The target is a VRR-NUC domain-containing protein, and the sequence shown may be just one domain of it. Its binding site combines a helix near the N-terminus with a run of strands and loops, presenting basic, polar and hydrophobic side chains.

Target sequence: MTAEAKIQNDIRVAVSQHGCTIIRTNSGRVKTTDGRIFIAGPPPGWPDLTGFRHRDGKLILIEVKTPTGRLRHDQEQFKAFIESKPVLYGVARSVEDALKIIEGD

The binder is a nanobody of 120 residues, numbered sequentially rather than by an antibody scheme.

Starting design: QVQLQESGGGLVQAGGSLRLSCAASGRTISDYVVAWFRQTPGKEREFVAAIDMNGFNTLYADSVKGRLTISRGNAKNTVSLQMNVLKPDDTAVYYCAAVDTDDSTEFQYWGQGTQVTVSS

The two are predicted to dock like this:
Amino acid sequence: MTAEAKIQNDIRVAVSQHGCTIIRTNSGRVKTTDGRIFIAGPPPGWPDLTGFRHRDGKLILIEVKTPTGRLRHDQEQFKAFIESKPVLYGVARSVEDALKIIEGD
Amino acid sequence: QVQLQESGGGLVQAGGSLRLSCAASGRTISDYVVAWFRQTPGKEREFVAAIDMNGFNTLYADSVKGRLTISRGNAKNTVSLQMNVLKPDDTAVYYCAAVDTDDSTEFQYWGQGTQVTVSS
């Protein structure tokens, strides 16, 4: 399990314990034996975690990074698009970051 | 880690159908990209079909398009392969495989295989 995957799992557990429902929606790539690449998940740039807050139904979108990880170009484009929408969006590098995101309005 | 077990193989006449099932234990199968591969003696494993974690995306080998369907059974922690209009060329051992794409770009976990034999 990579460091990022561990952080993602810890965030899923903690957020679920704080009045939210959240699932993995990260994109991924895997090779097939015929030389093709299967692209899993939502379109590139969509955040790793998607869910909603129970008390008001607000959409939660969390991009997970290691402490030193940077957003890719497609993730930056998604961020620029989504920041103006009435949703709980953020980049989390820890459980603490994620809890701040779900506490927003 | 996740453990995979295939079932549903057997002998069937050409033109017939079989439904293969891949059961997961130890972890929930919805955390993984799942694929079916097949292998005949003396040949390399051949990709058959894949489905992503939520079932939004699927991919099929050209040789099976229109005849095989991969699907998820979330309530039973399974992934299935519906095989229709079977041909003798479909005879093989079929393997279920899984990968957490946060960990790898290659399939990590494999079942033991189930034999499918299509007679003419």

The nanobody meets the target through its three binding loops, CDR1, CDR2 and CDR3, and part of its framework. All structures and effects described here come from computation, not measurement. Each variant is built on and compared with the running best, initially the starting design.

The first variant, D103G, removes the side chain of Asp103 in CDR3, which only grazes target Met1 and Thr2. The mutation is expected to reduce affinity, and the complex cannot be modelled reliably. So faint a contact hardly explains the loss, but glycine may leave the loop too flexible.

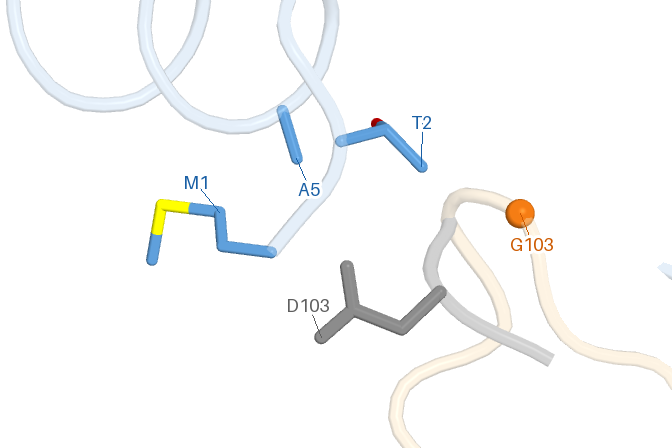
D103G is overlaid on the earlier pose near target Met1, Thr2 and Ala5, with the old side chain in gray, the new residue in orange and target residues in blue. Dashes in these pictures mark polar contacts in a single prediction; the description keeps to bonds found in a majority of the models.

In CDR2, Asn57 rests against target Phe38 and hydrogen-bonds to the backbone of target Gly41. N57D is predicted to be damaging, and the binding geometry becomes uncertain. Aspartate keeps the shape but adds a charge and lacks the amide's hydrogen-bond donor, either of which could matter here.

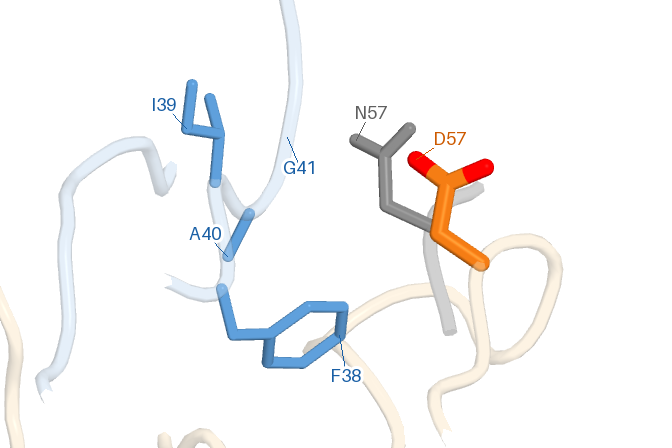
N57D is shown with target Phe38, Ala40 and Gly41.

T101L enlarges Thr101, a CDR3 residue lying against target Gly28. The mutation is predicted to be tolerated, with no clear gain, and is not kept. Leucine still contacts Gly28, while binder Val33 gains target Val30 and binder Met53 loses target Ala40. The extra bulk apparently finds no new partner.

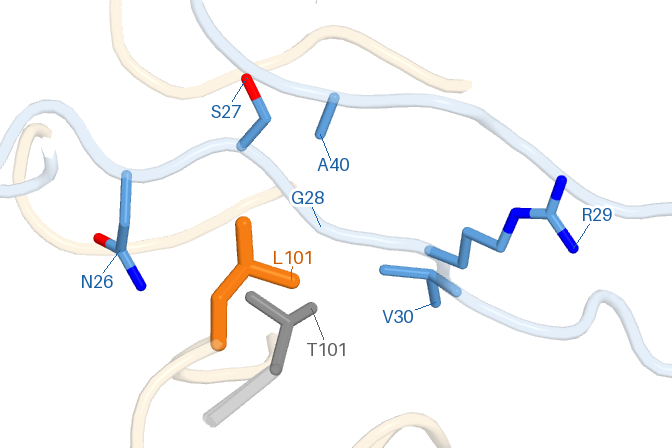
T101L is shown beside the target segment from Asn26 to Val30, and Ala40.

Asp102 in CDR3 forms a salt bridge with target Arg24, and D102M replaces it with a long, neutral side chain. Affinity is expected to fall. No dependable model of the complex emerges, but methionine may give up the charge pair without fitting well enough to compensate.

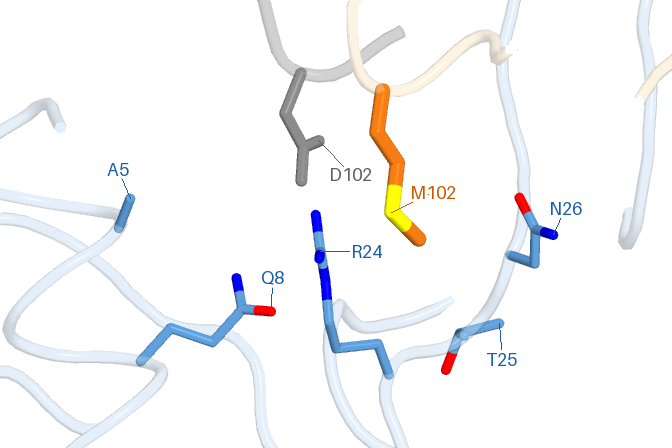
D102M is shown with target Ala5, Gln8, Arg24 and Asn26.

The next variant pairs I51Y with F107L. Ile51 in CDR2 merely brushes target Phe38, whereas Phe107 in CDR3 sits against target Val30. Together the mutations are predicted to be damaging, leaving the nanobody's placement unresolved. Tyrosine may crowd CDR2, or leucine may cover Val30 less well; the pair cannot distinguish these possibilities.

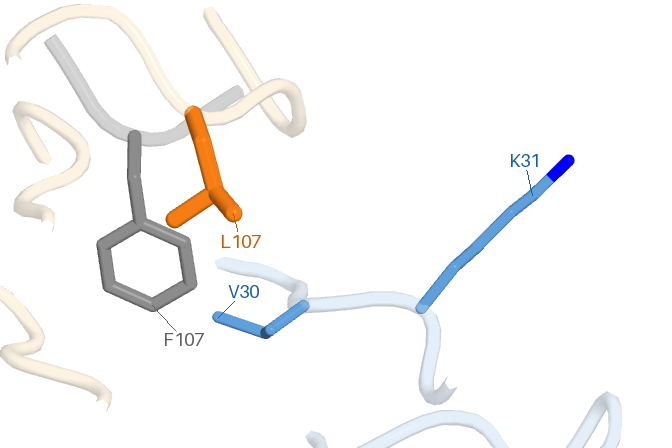
F107L is shown with target Val30 and Lys31.

D52L alters Asp52 in CDR2, which contacts target Phe38 and Ala40 and hydrogen-bonds to the backbone of target Gly41. This is expected to reduce affinity, and no trustworthy binding geometry is found. Although leucine might seem suited to such hydrophobic neighbours, its side chain cannot make the hydrogen bond, a plausible reason for the loss.

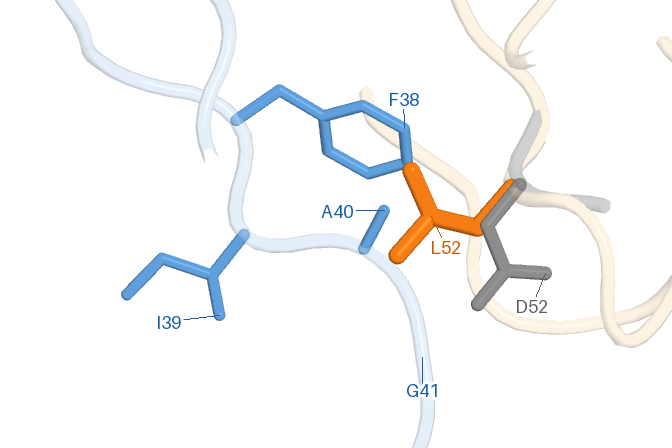
D52L is overlaid on the earlier pose beside target Phe38, Ala40 and Gly41.

I51V and T58P together change CDR2 residues Ile51 and Thr58, both in marginal contact with target Phe38. The combination is predicted to be damaging, and the modelled complex is unreliable. Proline restricts the backbone and might displace binder Asn57 and Leu59, which lie on Phe38, although the smaller valine could also contribute.

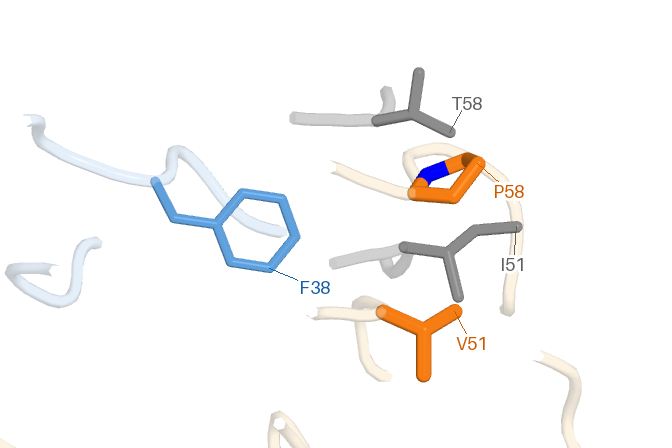
I51V and T58P are shown with target Phe38.

N57L returns to Asn57, with its contact to target Phe38 and hydrogen bond to target Gly41. Leucine is expected to reduce affinity, and its contacts cannot be assigned. Since both a charged and a hydrophobic replacement of similar size fare worse, the neutral, hydrogen-bonding amide is probably what suits this position.

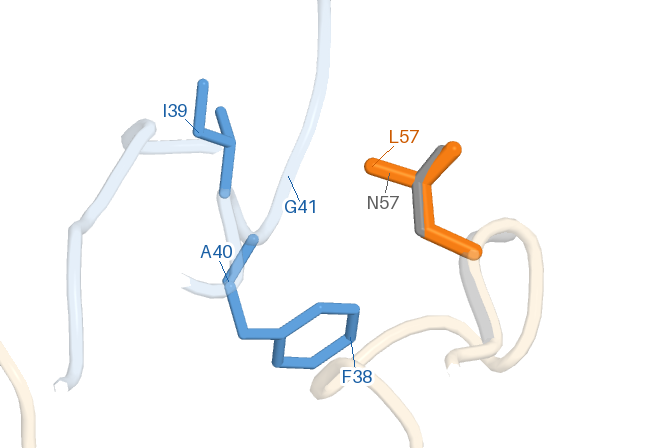
N57L is overlaid on the earlier pose near target Phe38, Ala40 and Gly41.

Asn54 in CDR2, which lies just within reach of target Arg24 and Thr25, becomes valine in N54V. Predicted affinity is essentially unchanged, so the running best stands. Valine only skims target Ile23 and Arg24, suggesting that neither side chain contributes much in this design.

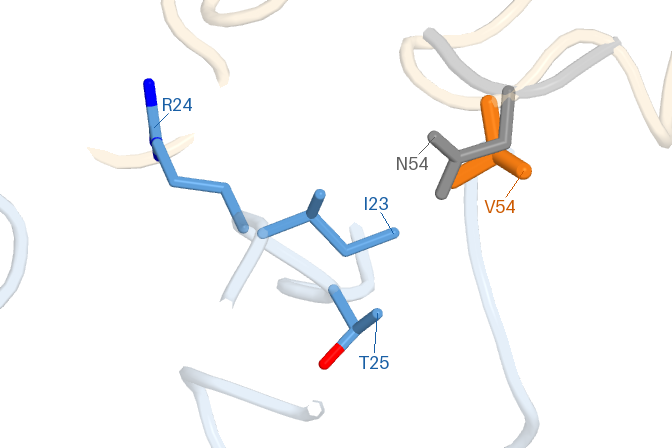
N54V is shown with target Ile23, Arg24 and Thr25.

F107V, made alone, shrinks the CDR3 side chain that covers target Val30. It is predicted to be damaging, and the binding arrangement is left in doubt. The large ring of Phe107 probably provides packing or loop support that valine cannot, which would also fit the earlier variant containing F107L.

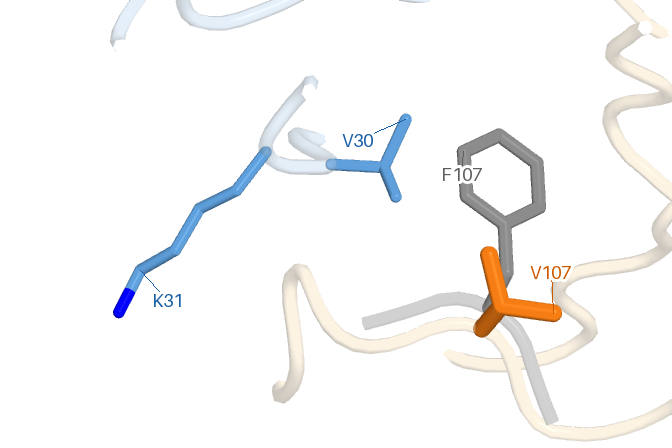
F107V is overlaid on the earlier pose beside target Val30 and Lys31.

D103E and E106L are combined in CDR3, where Asp103 lightly contacts target Met1 and Thr2, and Glu106 lightly contacts target Val30 and Lys31. The pair is expected to reduce affinity and yields no reliable model. Leucine removes a negative charge near Lys31, and glutamate may be too long at position 103, but neither effect is isolated.

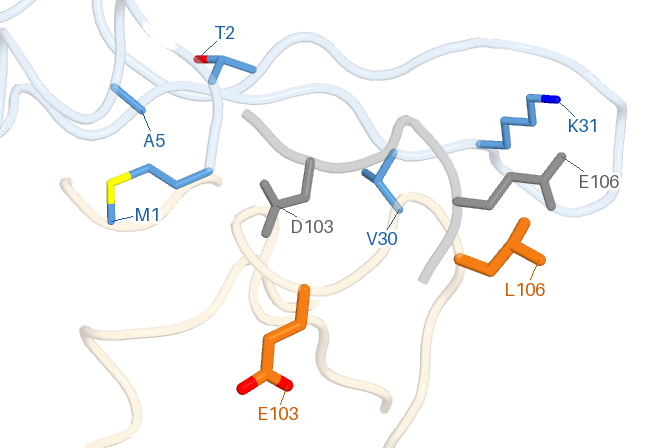
D103E and E106L are shown with target Met1, Thr2, Val30 and Lys31.

A50I adds bulk in CDR2, where Ala50 meets target Phe38. The mutation is predicted to be tolerated and is not carried forward. That result is doubtful, because the complex is not modelled with confidence, and it offers no evidence that isoleucine packs better against the ring.

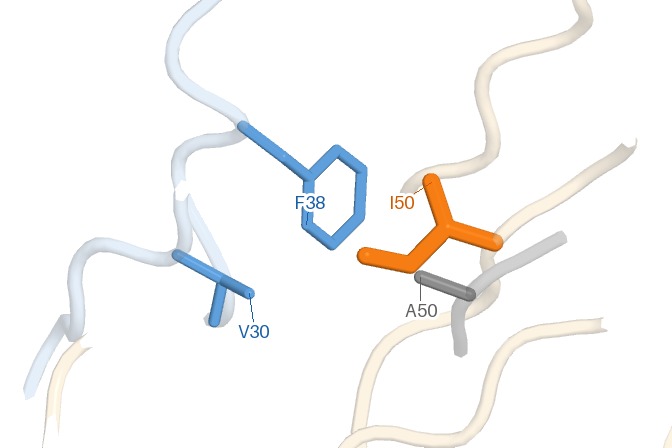
A50I is shown with target Val30 and Phe38.

Another CDR3 variant combines T101I and T105E. Thr101 contacts target Gly28, and Thr105 forms a backbone-to-backbone hydrogen bond with target Lys31. The pair is expected to enhance affinity and becomes the running best.

Ile101 keeps Gly28 and also reaches target Asn26, Ser27 and Ala40. Glu105 retains the backbone bond and lies against target Arg29, while binder Val33 gains target Val30. Isoleucine, branched close to the backbone like threonine, may fill this space better than leucine did, and glutamate may suit its basic surroundings. The benefit cannot be credited to either alone.

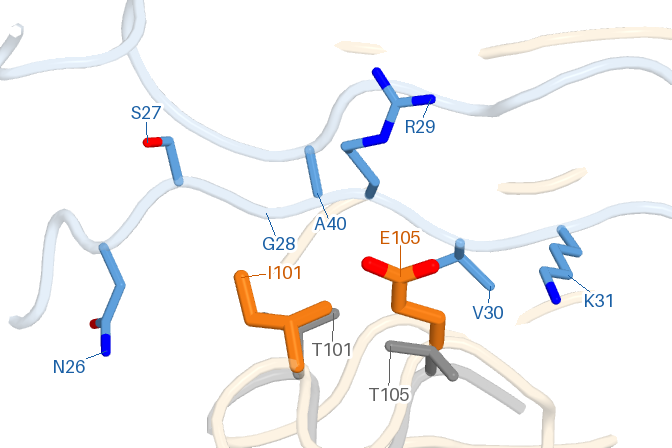
T101I and T105E are shown beside the target segment from Asn26 to Lys31, and Ala40.

On this background, T58P is paired with I101E. Thr58 sits at the edge of target Phe38, and Ile101 contacts target Asn26, Ser27, Gly28 and Ala40. The variant is predicted to be severely damaging, with no credible placement on the target. Burying a charge at position 101 could be costly, but proline at 58 also appeared in an earlier unfavorable pair and may be responsible in part or in full.

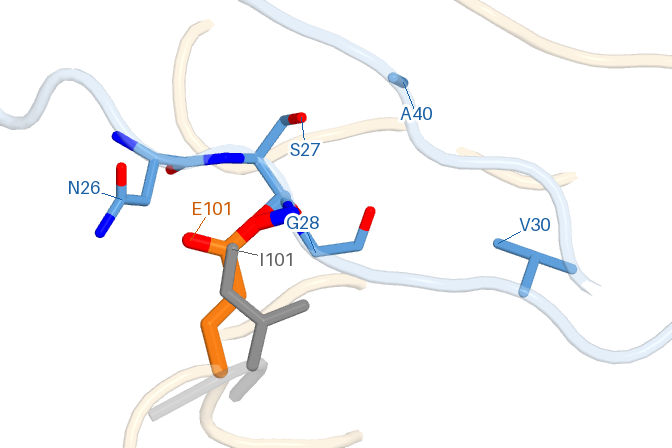
I101E is shown with target Asn26, Ser27, Gly28, Val30 and Ala40.

D102V replaces Asp102, which in the running best forms a salt bridge with target Arg24 and a hydrogen bond with target Asn26. The mutation is predicted to be advantageous and is carried forward. Valine trades those polar interactions for packing against target Ala5 and Asn26. Its compact shape may fit where the longer methionine did not, although methionine was tried before T101I and T105E were present. Binder Asp100 offers Arg24 another acidic partner, which may make Asp102 dispensable.

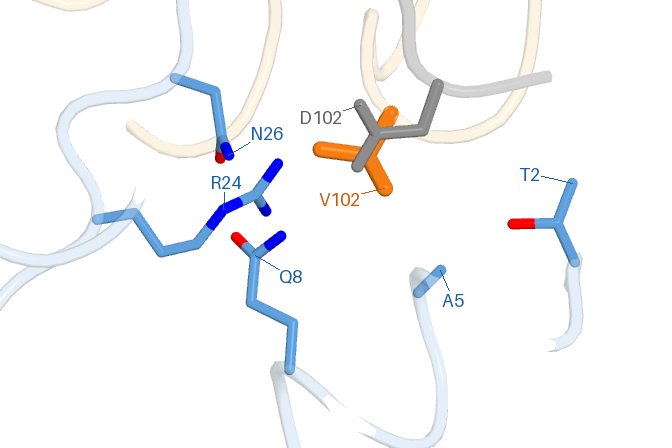
D102V is shown with target Ala5, Gln8, Arg24 and Asn26.

M53E puts a negative charge in CDR2 in place of Met53, which rests on target Ala40. It is expected to enhance affinity greatly and becomes the running best. Glu53 forms a salt bridge with target Arg24. Around it, binder Asp31 regains a backbone hydrogen bond with Arg24, binder Asn54 hydrogen-bonds to that residue's backbone, and binder Phe56 settles against target Gly41. The new charge pair probably draws the neighbouring loops into a closer fit, outweighing the lost hydrophobic contact.

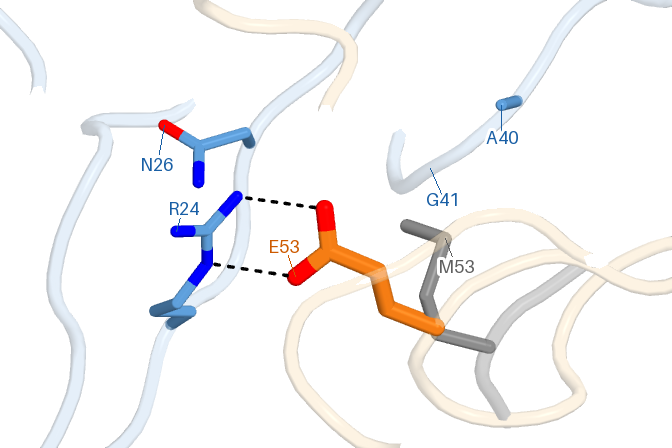
M53E is shown with target Arg24, Asn26, Ala40 and Gly41.

The best design overall carries M53E, T101I, D102V and T105E. Its interface is modelled with confidence, and its predicted affinity is far higher than that of the starting design.

Final design: QVQLQESGGGLVQAGGSLRLSCAASGRTISDYVVAWFRQTPGKEREFVAAIDENGFNTLYADSVKGRLTISRGNAKNTVSLQMNVLKPDDTAVYYCAAVDIVDSEEFQYWGQGTQVTVSS

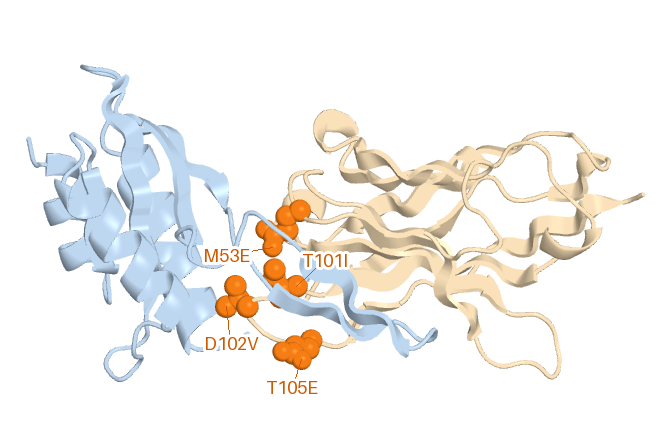
The final complex is shown with the target in pale blue, the binder in pale orange and the mutated side chains as orange spheres.

For this target, the predictions favor well-placed acidic side chains facing its basic residues. Binder Glu53 and Asp100 pair with target Arg24, binder Asp31 with target Arg12, and binder Glu106 with target Lys31. Binder Arg27 lies near the like charges of target Arg12 and Arg24, a possible liability that remains untested.

Elsewhere, shape and hydrogen bonding appear to matter most. Compact, branched hydrophobic residues at binder positions 101 and 102 fit around target Asn26, with Ile101 supported only in combination with Glu105. Binder Phe107 joins Val33 and Val99 in covering target Val30. Target Phe38 is surrounded largely by CDR2, whose Asp52 and Asn57 also hydrogen-bond to the backbone of target Gly41. Framework residues Phe37 and Phe47 hold the target loop around Thr33.

The predictions argue against leucine at binder positions 52 and 57, aspartate at 57, methionine at 102, glycine at 103 and valine at 107. Proline at 58 and glutamate at 101 also merit caution, although neither is tested alone.